# A helical minibinder on the tyrosine and arginine surface of an SLT-like protein

## The covered surface and the starting binder

The surface covered by the binder centers on two neighboring tyrosines, Tyr140 and Tyr141, with Gly138 and Tyr139 in the loop just before them. On one side lies a mostly uncharged patch formed by Gln89, Thr90, Gly93, Met94 and Leu154. On the other, Arg144, Arg155 and Arg160 make the surface strongly basic, and Arg92 adds a further positive charge near Gln89. The target is a transglycosylase SLT-like protein from Octadecabacter arcticus, and the sequence shown may be one domain of it.

Target sequence: MLAAMKHLLLTFCLALSACSQAREPALQAAAQAALYPNETRHMRSLIVKYAEINDIPEDLLHAVIQRESDYRPRARNGPYYGLMQILPQTARGMGFSGAPDELLEPETNLIYAGRYLRGAWLVSDGDIDTAVGWYARGYYYEARDRCLLVETRLRNSEVRRHC

The binder is an 85-residue helical minibinder. Its third and fourth helices, and the loop between them, supplied the main contacts.

Starting binder sequence: DDDDDDDDEALEFLESFEGDDPSSVFSKIIEDLEKAKNGSLTKDEADEILKNLNKLFRKYGFEYDDLFDKMDQILEDLMKQLESQ

The two are predicted to dock like this:
């Protein structure tokens, strides 16, 4: 009786594990469907894509979007545009060549502001809150001191002699 | 760069910055740098200068490389002076 109950409990635990593993795609879909307020499924798919392309934590990208626009792709505050509140001149430094209003398109914003956020990440020593701060304030002198001006697209050459 | 009218370009540049009086923003940065040169700058004041310069670069640095080259040189000279003390 005790040995049969042990096998039943182990089978039940393994069935729960198999259900969890069989539910892993459903949990991943539910996590993708578990949207922040104002976030759309299309926005989430782009956020996942550009976090991967820019090699940044997805949570970092979410944190910046929440701070800057709260997932409102048409947000405008003074000269700042879209999901990540990027300046047109900053986007041009990241390779953008369109009209500023194109930065209100979610994917366009994520492409170029995501590149700028990668630079903030590189000078943040792996700390998300630090990277959010750098994105908001600018990080030119941090990149300059680390010989990262070219890698972050802030300049075409390094300016410190030891680089 | 041989343009002796860089002050006018910097003033126009600062006038578009965040809606404040651009002359006062530029004058404050120069005042803080002169204060540092006279050896009265605290660590907190130096950090605030760098935050302001980062903010200026974020807004204008991609379009006004020559201005920020000049600012970089002033800052490098200042840091060398402070380290020699």
């Amino acid at each position: 009786m005790l040995a049969a109950m042990k096998h039943l409990l182990l089978t039940f635990c393994l069935a729960l594990s198999a259900c969890s593993q069989a539910r892993e795609p459903a949990l991943q879909a539910a996590a993708q469907a578990a949207l922040y307020p104002n976030e759309t499924r299309h926005m989430r798919s782009l956020i996942v894509k550009y976090a991967e392309i820019n090699d940044i934590p997805e949570d970092l990208l979410h944190a910046v979007i929440q701070r800057e626009s709260d997932y409102r792709p048409r947000a405008r505050n003074g000269p700042y545009y879209g999901l990540m509140q990027i300046l047109p001149q900053t986007a041009r430094g990241m390779g953008f060549s369109g009209a500023p209003d194109e930065l209100l398109e979610p994917e366009t914003n994520l492409i170029y502001a995501g590149r700028y956020l990668r630079g903030a990440w590189l000078v943040s020593d792996g700390d998300i809150d630090t990277a959010v701060g750098w994105y908001a304030r600018g990080y030119y002198y941090e990149a300059r001191d680390r010989c990262l001006l070219v890698e972050t697209r802030l300049r075409n050459s390094e300016v410190r002699r030891h680089c | 760069d041989d343009d002796d009218d860089d002050d006018d370009e910097a003033l126009e540049f600062l006038e578009s910055f965040e809606g404040d009086d651009p002359s006062s923003v530029f004058s404050k940065i120069i005042e803080d740098l002169e204060k540092a040169k006279n050896g009265s700058l605290t660590k907190d004041e130096a950090d605030e200068i760098l935050k302001n310069l980062n903010k200026l670069f974020r807004k204008y640095g991609f379009e006004y490389d020559d201005l920020f080259d000049k600012m970089d040189q002033i800052l490098e000279d200042l840091m060398k002076q402070l380290e020699s003390q």

Every structure and every binding outcome described here was computed from models; none was measured. Each design was compared with the reference, meaning the best design up to that point.

## The tyrosine pair and the Gln89 edge

The first design combined L53I, F57L and L75F. Affinity of the binder for the target following these edits, with the starting binder as reference, was predicted to decrease sharply, so the reference stayed. In it, Leu53 and Leu75 lay against the target's Tyr141, while Phe57 covered Tyr140 and Leu154. None of the three new side chains could be placed reliably. Loss of the aromatic ring at position 57 may have contributed, but the edits were not separated.

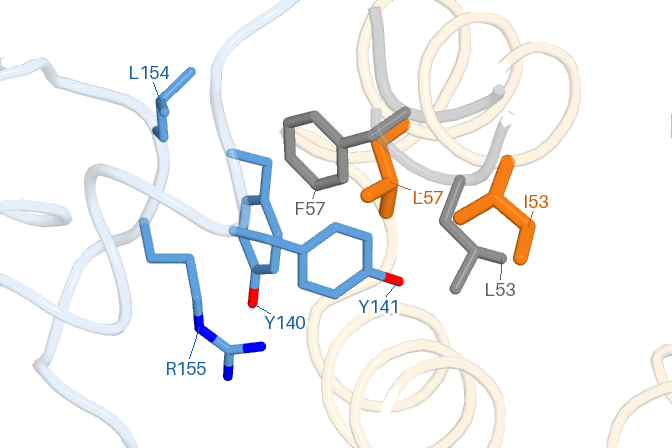
F57L and L53I in close-up, with the old side chains gray, the new ones orange and the target's Tyr140, Tyr141, Leu154 and Arg155 blue. Dashes in these pictures mark polar contacts in a single prediction; the discussion ignores those that don't recur across predictions.

The next design changed helix 3 near its end, with K59R. Taken alone, this variant was predicted to bind about as tightly as the reference, which was retained. Lys59 had made a hydrogen bond from its backbone to the target's Gln89, and Arg59 made the same one. The edit also kept the positive charge, which probably explains why so little changed.

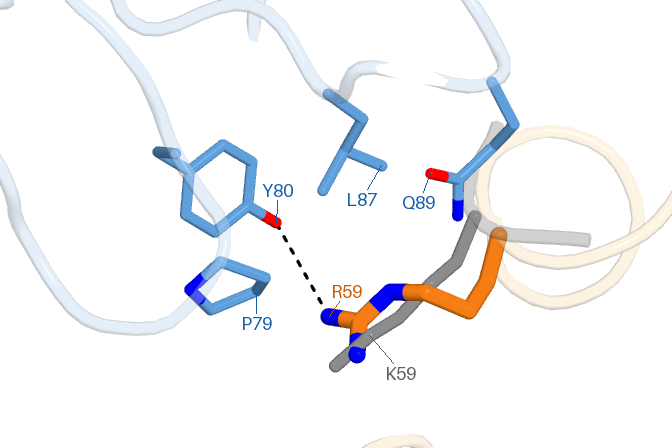
K59R beside the target's Pro79, Tyr80, Leu87 and Gln89.

One turn of the helix earlier came F57P. Its computed annotation was affinity-reducing, by a wide margin, and the edit was dropped. Phe57 had rested on the target's Tyr140 and Leu154, whereas Pro57 had no trustworthy placement. Proline fits poorly within a helix, so the edit may have disturbed helix 3 as well as removing the aromatic ring.

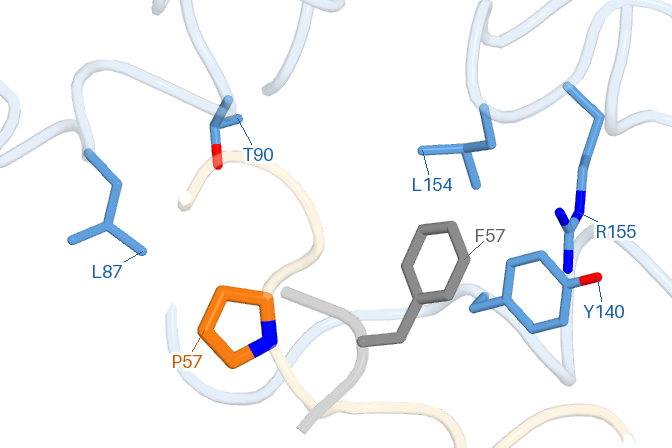
F57P laid onto the pose of the earlier design, near the target's Leu87, Thr90, Tyr140, Leu154 and Arg155.

In the loop after helix 3, F62Y was paired with E63Q. As long as both were included, the binder was expected to underperform the reference by a wide margin, and neither was kept. Phe62 had filled the patch of Gln89, Thr90, Gly93, Met94 and Leu154, and Glu63 had touched Gln89 and formed a salt bridge with Arg92. The model gave no settled position for either replacement. Neutral glutamine cannot form that salt bridge, a likely part of the loss, though the share of each edit is unknown.

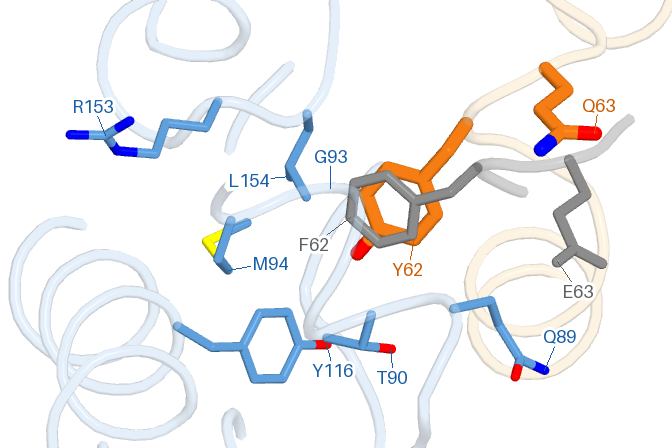
F62Y and E63Q facing the target's Gln89, Thr90, Gly93, Met94, Tyr116, Arg153 and Leu154.

The following design joined N54F, F57L and F62L. With these edits in place, the target was predicted to be engaged far worse than by the reference, which remained unchanged. Asn54 had used its side chain to hydrogen-bond the backbone of the target's Gly138, Tyr140 and Tyr141, and had also rested on Gly138 and Tyr139. Phe57 and Phe62 had covered the less polar ground around Leu154. No new side chain was placed with confidence. Phenylalanine cannot replace the hydrogen bonds of Asn54, but three edits at once leave the cause open.

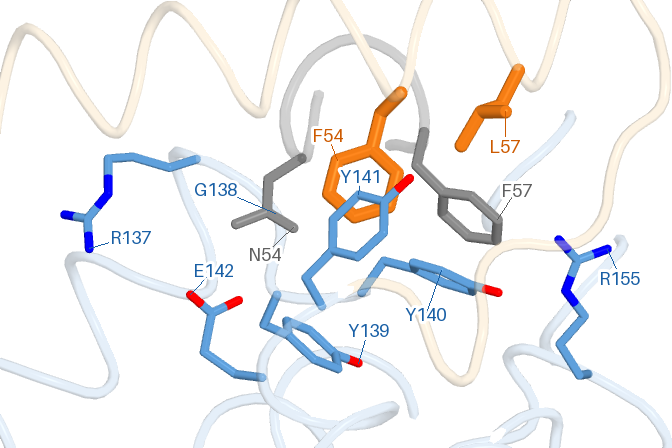
N54F and F57L laid onto the earlier design's pose, with the target's Arg137 to Glu142 and Arg155 drawn.

## Between the tyrosines and the linking loop

The next design carried L53V and K55R. Versus the reference, it was predicted to bind better, and both edits were carried forward. Leu53 had lain on the target's Tyr141, while the smaller Val53 made only slight contact with Tyr140. Lys55 had been marginally in touch with Arg137, and Arg55 had no lasting contact. Elsewhere, Phe68 gained contact with Tyr140 and Met79 with Tyr141, while Asp72 lost a hydrogen bond to Tyr141 and Leu75 lost its contact there. This mixed exchange does not clearly explain the gain.

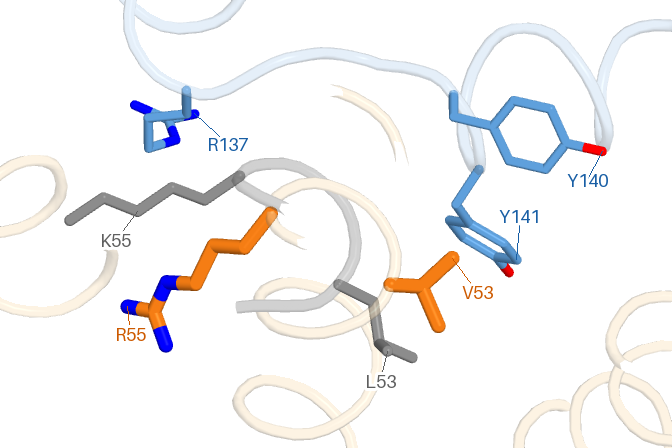
L53V and K55R near the target's Arg137, Tyr140 and Tyr141.

From this new reference, N54Y was made together with L75A. Affinity of the binder for the target was predicted to fall steeply relative to the reference, so both edits were discarded. Asn54 now hydrogen-bonded Glu142 as well as the backbone of Gly138, Tyr140 and Tyr141; Leu75 had only a faint contact with Arg144. Neither new residue had a dependable position. The much larger tyrosine may not have fitted where asparagine had sat, although L75A could also have contributed.

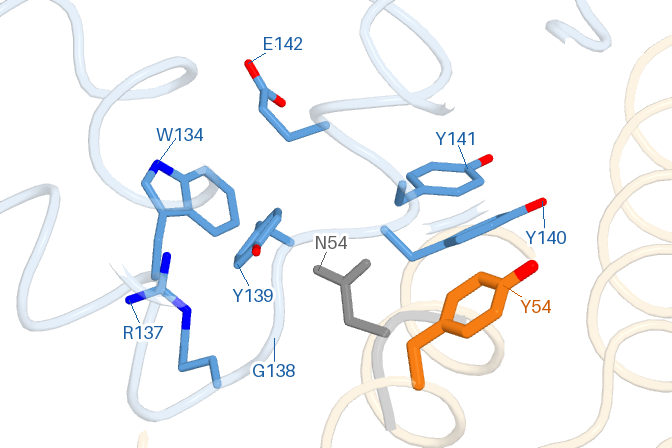
N54Y among the target's Trp134, Arg137, Gly138, Tyr139, Tyr140, Tyr141 and Glu142.

A single edit in the linking loop, Y64G, came next. Taken alone, this variant was predicted to bind the target much less tightly than the reference, and Tyr64 was retained. Tyr64 had no steady contact with the target, and Gly64 could not be placed reliably, so direct contacts do not explain the result. Glycine is more flexible and has no side chain, which may have unsettled the loop.

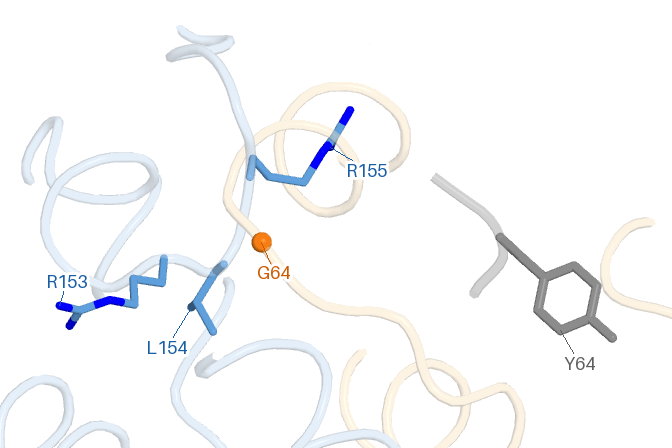
Y64G laid onto the earlier design's pose, near the target's Arg153, Leu154 and Arg155.

Position 59 was then edited again, with K59I. Its computed annotation was affinity-reducing, and strongly so; the reference kept its lysine. Lys59 had only a light contact with the target's Gln89, and the placement of Ile59 was uncertain. So slight a contact does not account for so large a predicted loss.

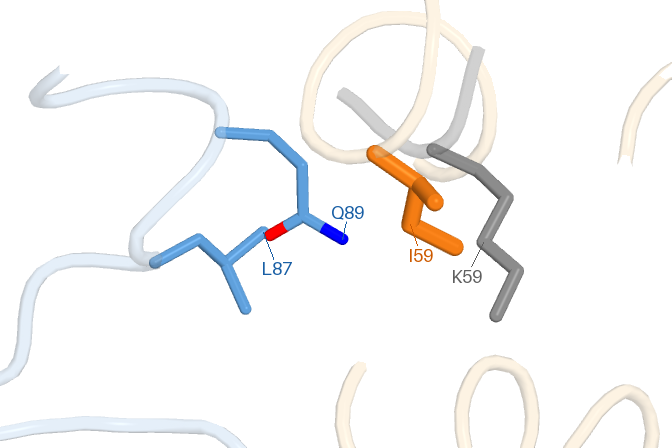
K59I beside the target's Leu87 and Gln89.

Another design brought together E63R, M79Y and K80F. As long as these edits were included, the binder was expected to fall far short of the reference, and none was adopted. Glu63 had formed a salt bridge with Arg92, Met79 had lain on Tyr141, and Lys80 had sat close to the like charge of Arg161. The replacements had no credible positions. Arg63 would bring a positive charge toward Arg92, a plausible source of harm, but the design does not isolate it.

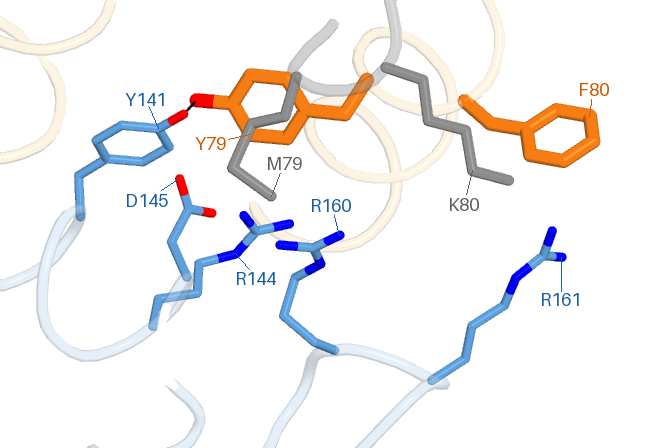
M79Y and K80F near the target's Tyr141, Arg144, Asp145, Arg160 and Arg161.

## The acidic side facing the target's arginines

On helix 4, the next edit was D72E. With it in place, the target was predicted to be engaged worse than by the reference, and Asp72 was kept. Asp72 had hydrogen-bonded Tyr140, touched Tyr140 and Val159, formed salt bridges with Arg144 and Arg155, and made a backbone hydrogen bond to Arg144. Glu72 kept the hydrogen bond to Tyr140, the contact with Val159 and the salt bridge with Arg144, and it also lay against Arg144. It lost the rest. Elsewhere, Asp7 gained a salt bridge with Arg67, and Arg58 gained contact with Tyr80. The charge was unchanged, so the longer side chain probably suited this site less well.

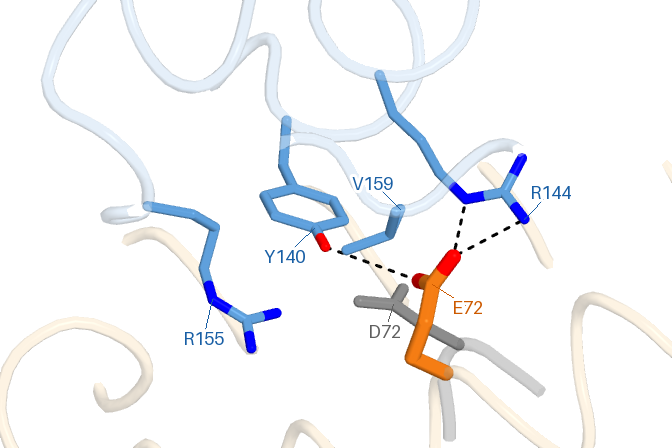
D72E among the target's Tyr140, Arg144, Arg155 and Val159.

D4N and F68A were tested together. Versus the reference, this design was predicted to bind far worse, and it was set aside. Asp4 had formed a salt bridge with the target's Arg67, and Phe68 had lain against Tyr140. Neither replacement was confidently positioned. Alanine offers much less surface to Tyr140 than phenylalanine, while asparagine lacks the charge to pair with Arg67; either change could have mattered.

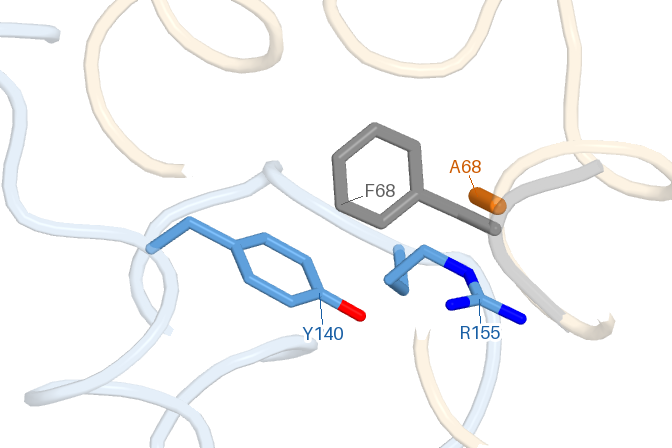
F68A near the target's Tyr140 and Arg155.

## Helix 3 across the tyrosines

Three adjacent residues changed in the next design: F57H, R58K and K59I. Affinity of the binder for the target, compared with the reference, was predicted to increase, and all three edits were carried forward. His57 kept the contacts with Tyr140 and Leu154 and added a side-chain hydrogen bond to the backbone of Leu154. Arg58 had bonded to Tyr80 and the backbone of Ala136, and had touched Arg137 and Gly138. Lys58 gave up Tyr80 and Arg137, but reached the backbone of both Tyr135 and Ala136, stayed on Gly138, and made a backbone hydrogen bond to Thr90. Ile59 made a backbone hydrogen bond to Gln89. Histidine's combination of aromatic and polar character may have helped, though the benefit cannot be assigned to one edit.

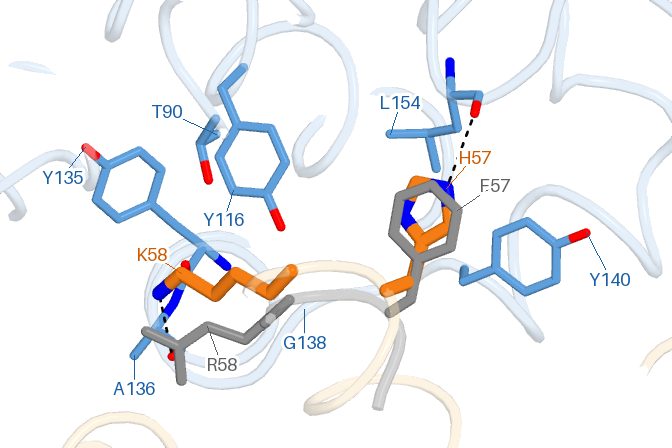
R58K and F57H among the target's Thr90, Tyr116, Tyr135, Ala136, Gly138, Tyr140 and Leu154.

L50I and E76D followed. Taken on its own, the variant carrying both was predicted to bind more tightly than the reference, and it became the new one. Ile50 stayed on Tyr141 as Leu50 had, and Asp76 kept the salt bridge that Glu76 had made with Arg144. Val53 also gained contact with Tyr140, and Phe62 with Tyr116. Both edits preserved the local chemistry, and the added contacts may account for the gain.

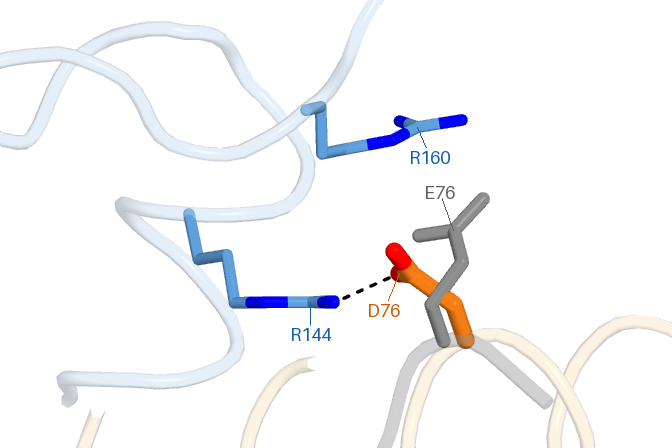
E76D near the target's Arg144 and Arg160.

## The flanks of helices 3 and 4

Toward the end of helix 3 came Y60V. Its computed annotation was affinity-enhancing, and Val60 was carried forward. Neither Tyr60 nor Val60 had a steady contact with the target, so any benefit was probably indirect. Lys58 gained a hydrogen bond to the backbone of Tyr135, Phe68 a backbone hydrogen bond to Arg155, and Leu75 contact with Tyr140. Asp7 moved away from the like charge of the target's Glu68, while Asp6 lost contact with Arg137 and Val53 with Tyr140.

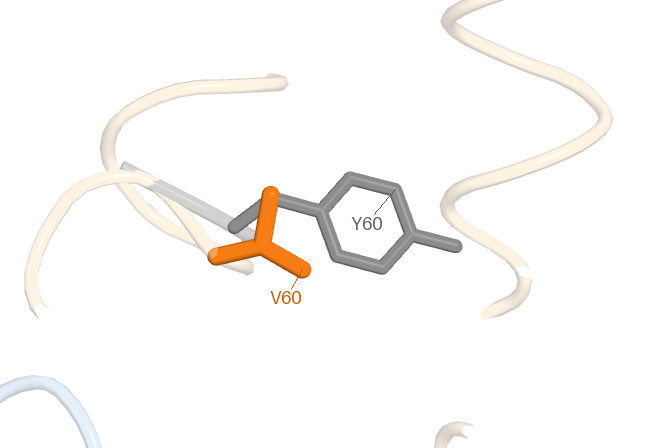
Y60V on helix 3, with no target residue close enough to be drawn.

K51E reversed a charge on the same helix. As long as it was included, the binder was expected to underperform the reference, and Lys51 was retained. Lys51 had no steady target contact, whereas Glu51 formed a salt bridge with Arg137. Meanwhile, Phe68 lost its backbone hydrogen bond to Arg155 and Leu75 its contact with Tyr140. Those losses may have outweighed the new charge pair.

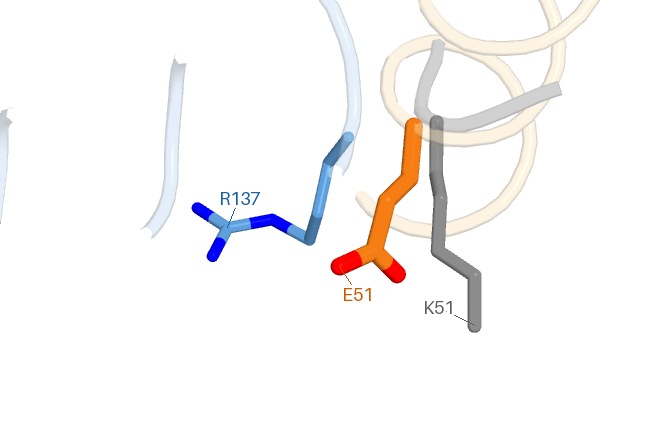
K51E near the target's Arg137.

On helix 4, the edit was L67Y. With Tyr67 in place, the target was predicted to be engaged far worse than by the reference, and Leu67 was kept. Neither residue made steady contact with the target, though Leu75 lost its contact with Tyr140. That single loss seems too small to explain the result; the bulkier, more polar tyrosine may have disturbed the binder itself.

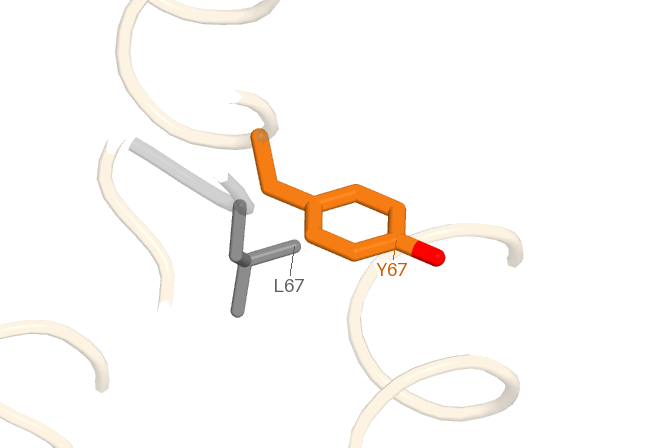
L67Y on helix 4, with no target residue close enough to be drawn.

## The final complex

The best design overall was the one completed by Y60V. Relative to the starting binder, it carried L50I, L53V, K55R, F57H, R58K, K59I, Y60V and E76D, and it was predicted to bind far better.

Final binder sequence: DDDDDDDDEALEFLESFEGDDPSSVFSKIIEDLEKAKNGSLTKDEADEIIKNVNRLHKIVGFEYDDLFDKMDQILDDLMKQLESQ

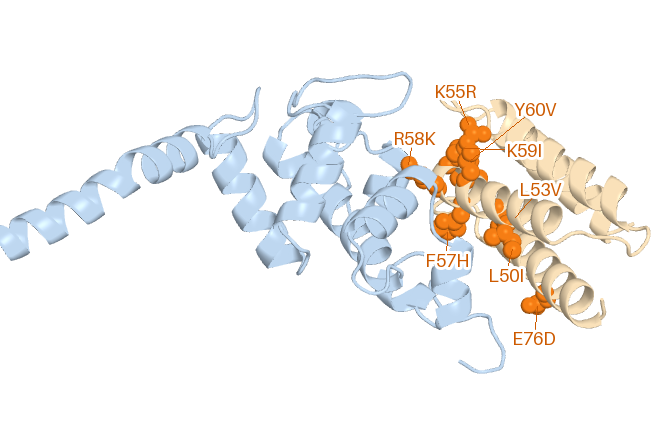
The whole final complex, with the target pale blue, the binder pale orange and the side chains that differ from the start shown as orange spheres.

## What this target wants from a binder

For Tyr140 and Tyr141, the predictions favored nonpolar side chains at positions 50, 75 and 79, and an aromatic one at 68. Position 57 called for an aromatic residue: phenylalanine served, and histidine did so within a better combination, while proline alone was strongly disfavored. Leucine there appeared only in poor combinations. Asn54 suited the exposed backbone of Gly138, Tyr140 and Tyr141; its aromatic replacements fared badly, though always alongside other edits.

In the linking loop, phenylalanine at 62 matched the patch around Met94 and Leu154, and an acid at 63 matched Arg92. Neither preference was tested in isolation. On helix 4, acids at 65, 69, 72 and 76 faced the arginines. Aspartate was favored over glutamate at 72, and was accepted at 76 alongside L50I.

Position 59 depended on its surroundings: arginine was neutral, and isoleucine was harmful alone but acceptable with F57H and R58K. Lys58 belonged to that same favorable set. The predictions also advised against glycine at 64, tyrosine at 67 and glutamate at 51. Residues without target contacts can therefore still matter, and one new salt bridge need not repay contacts lost elsewhere.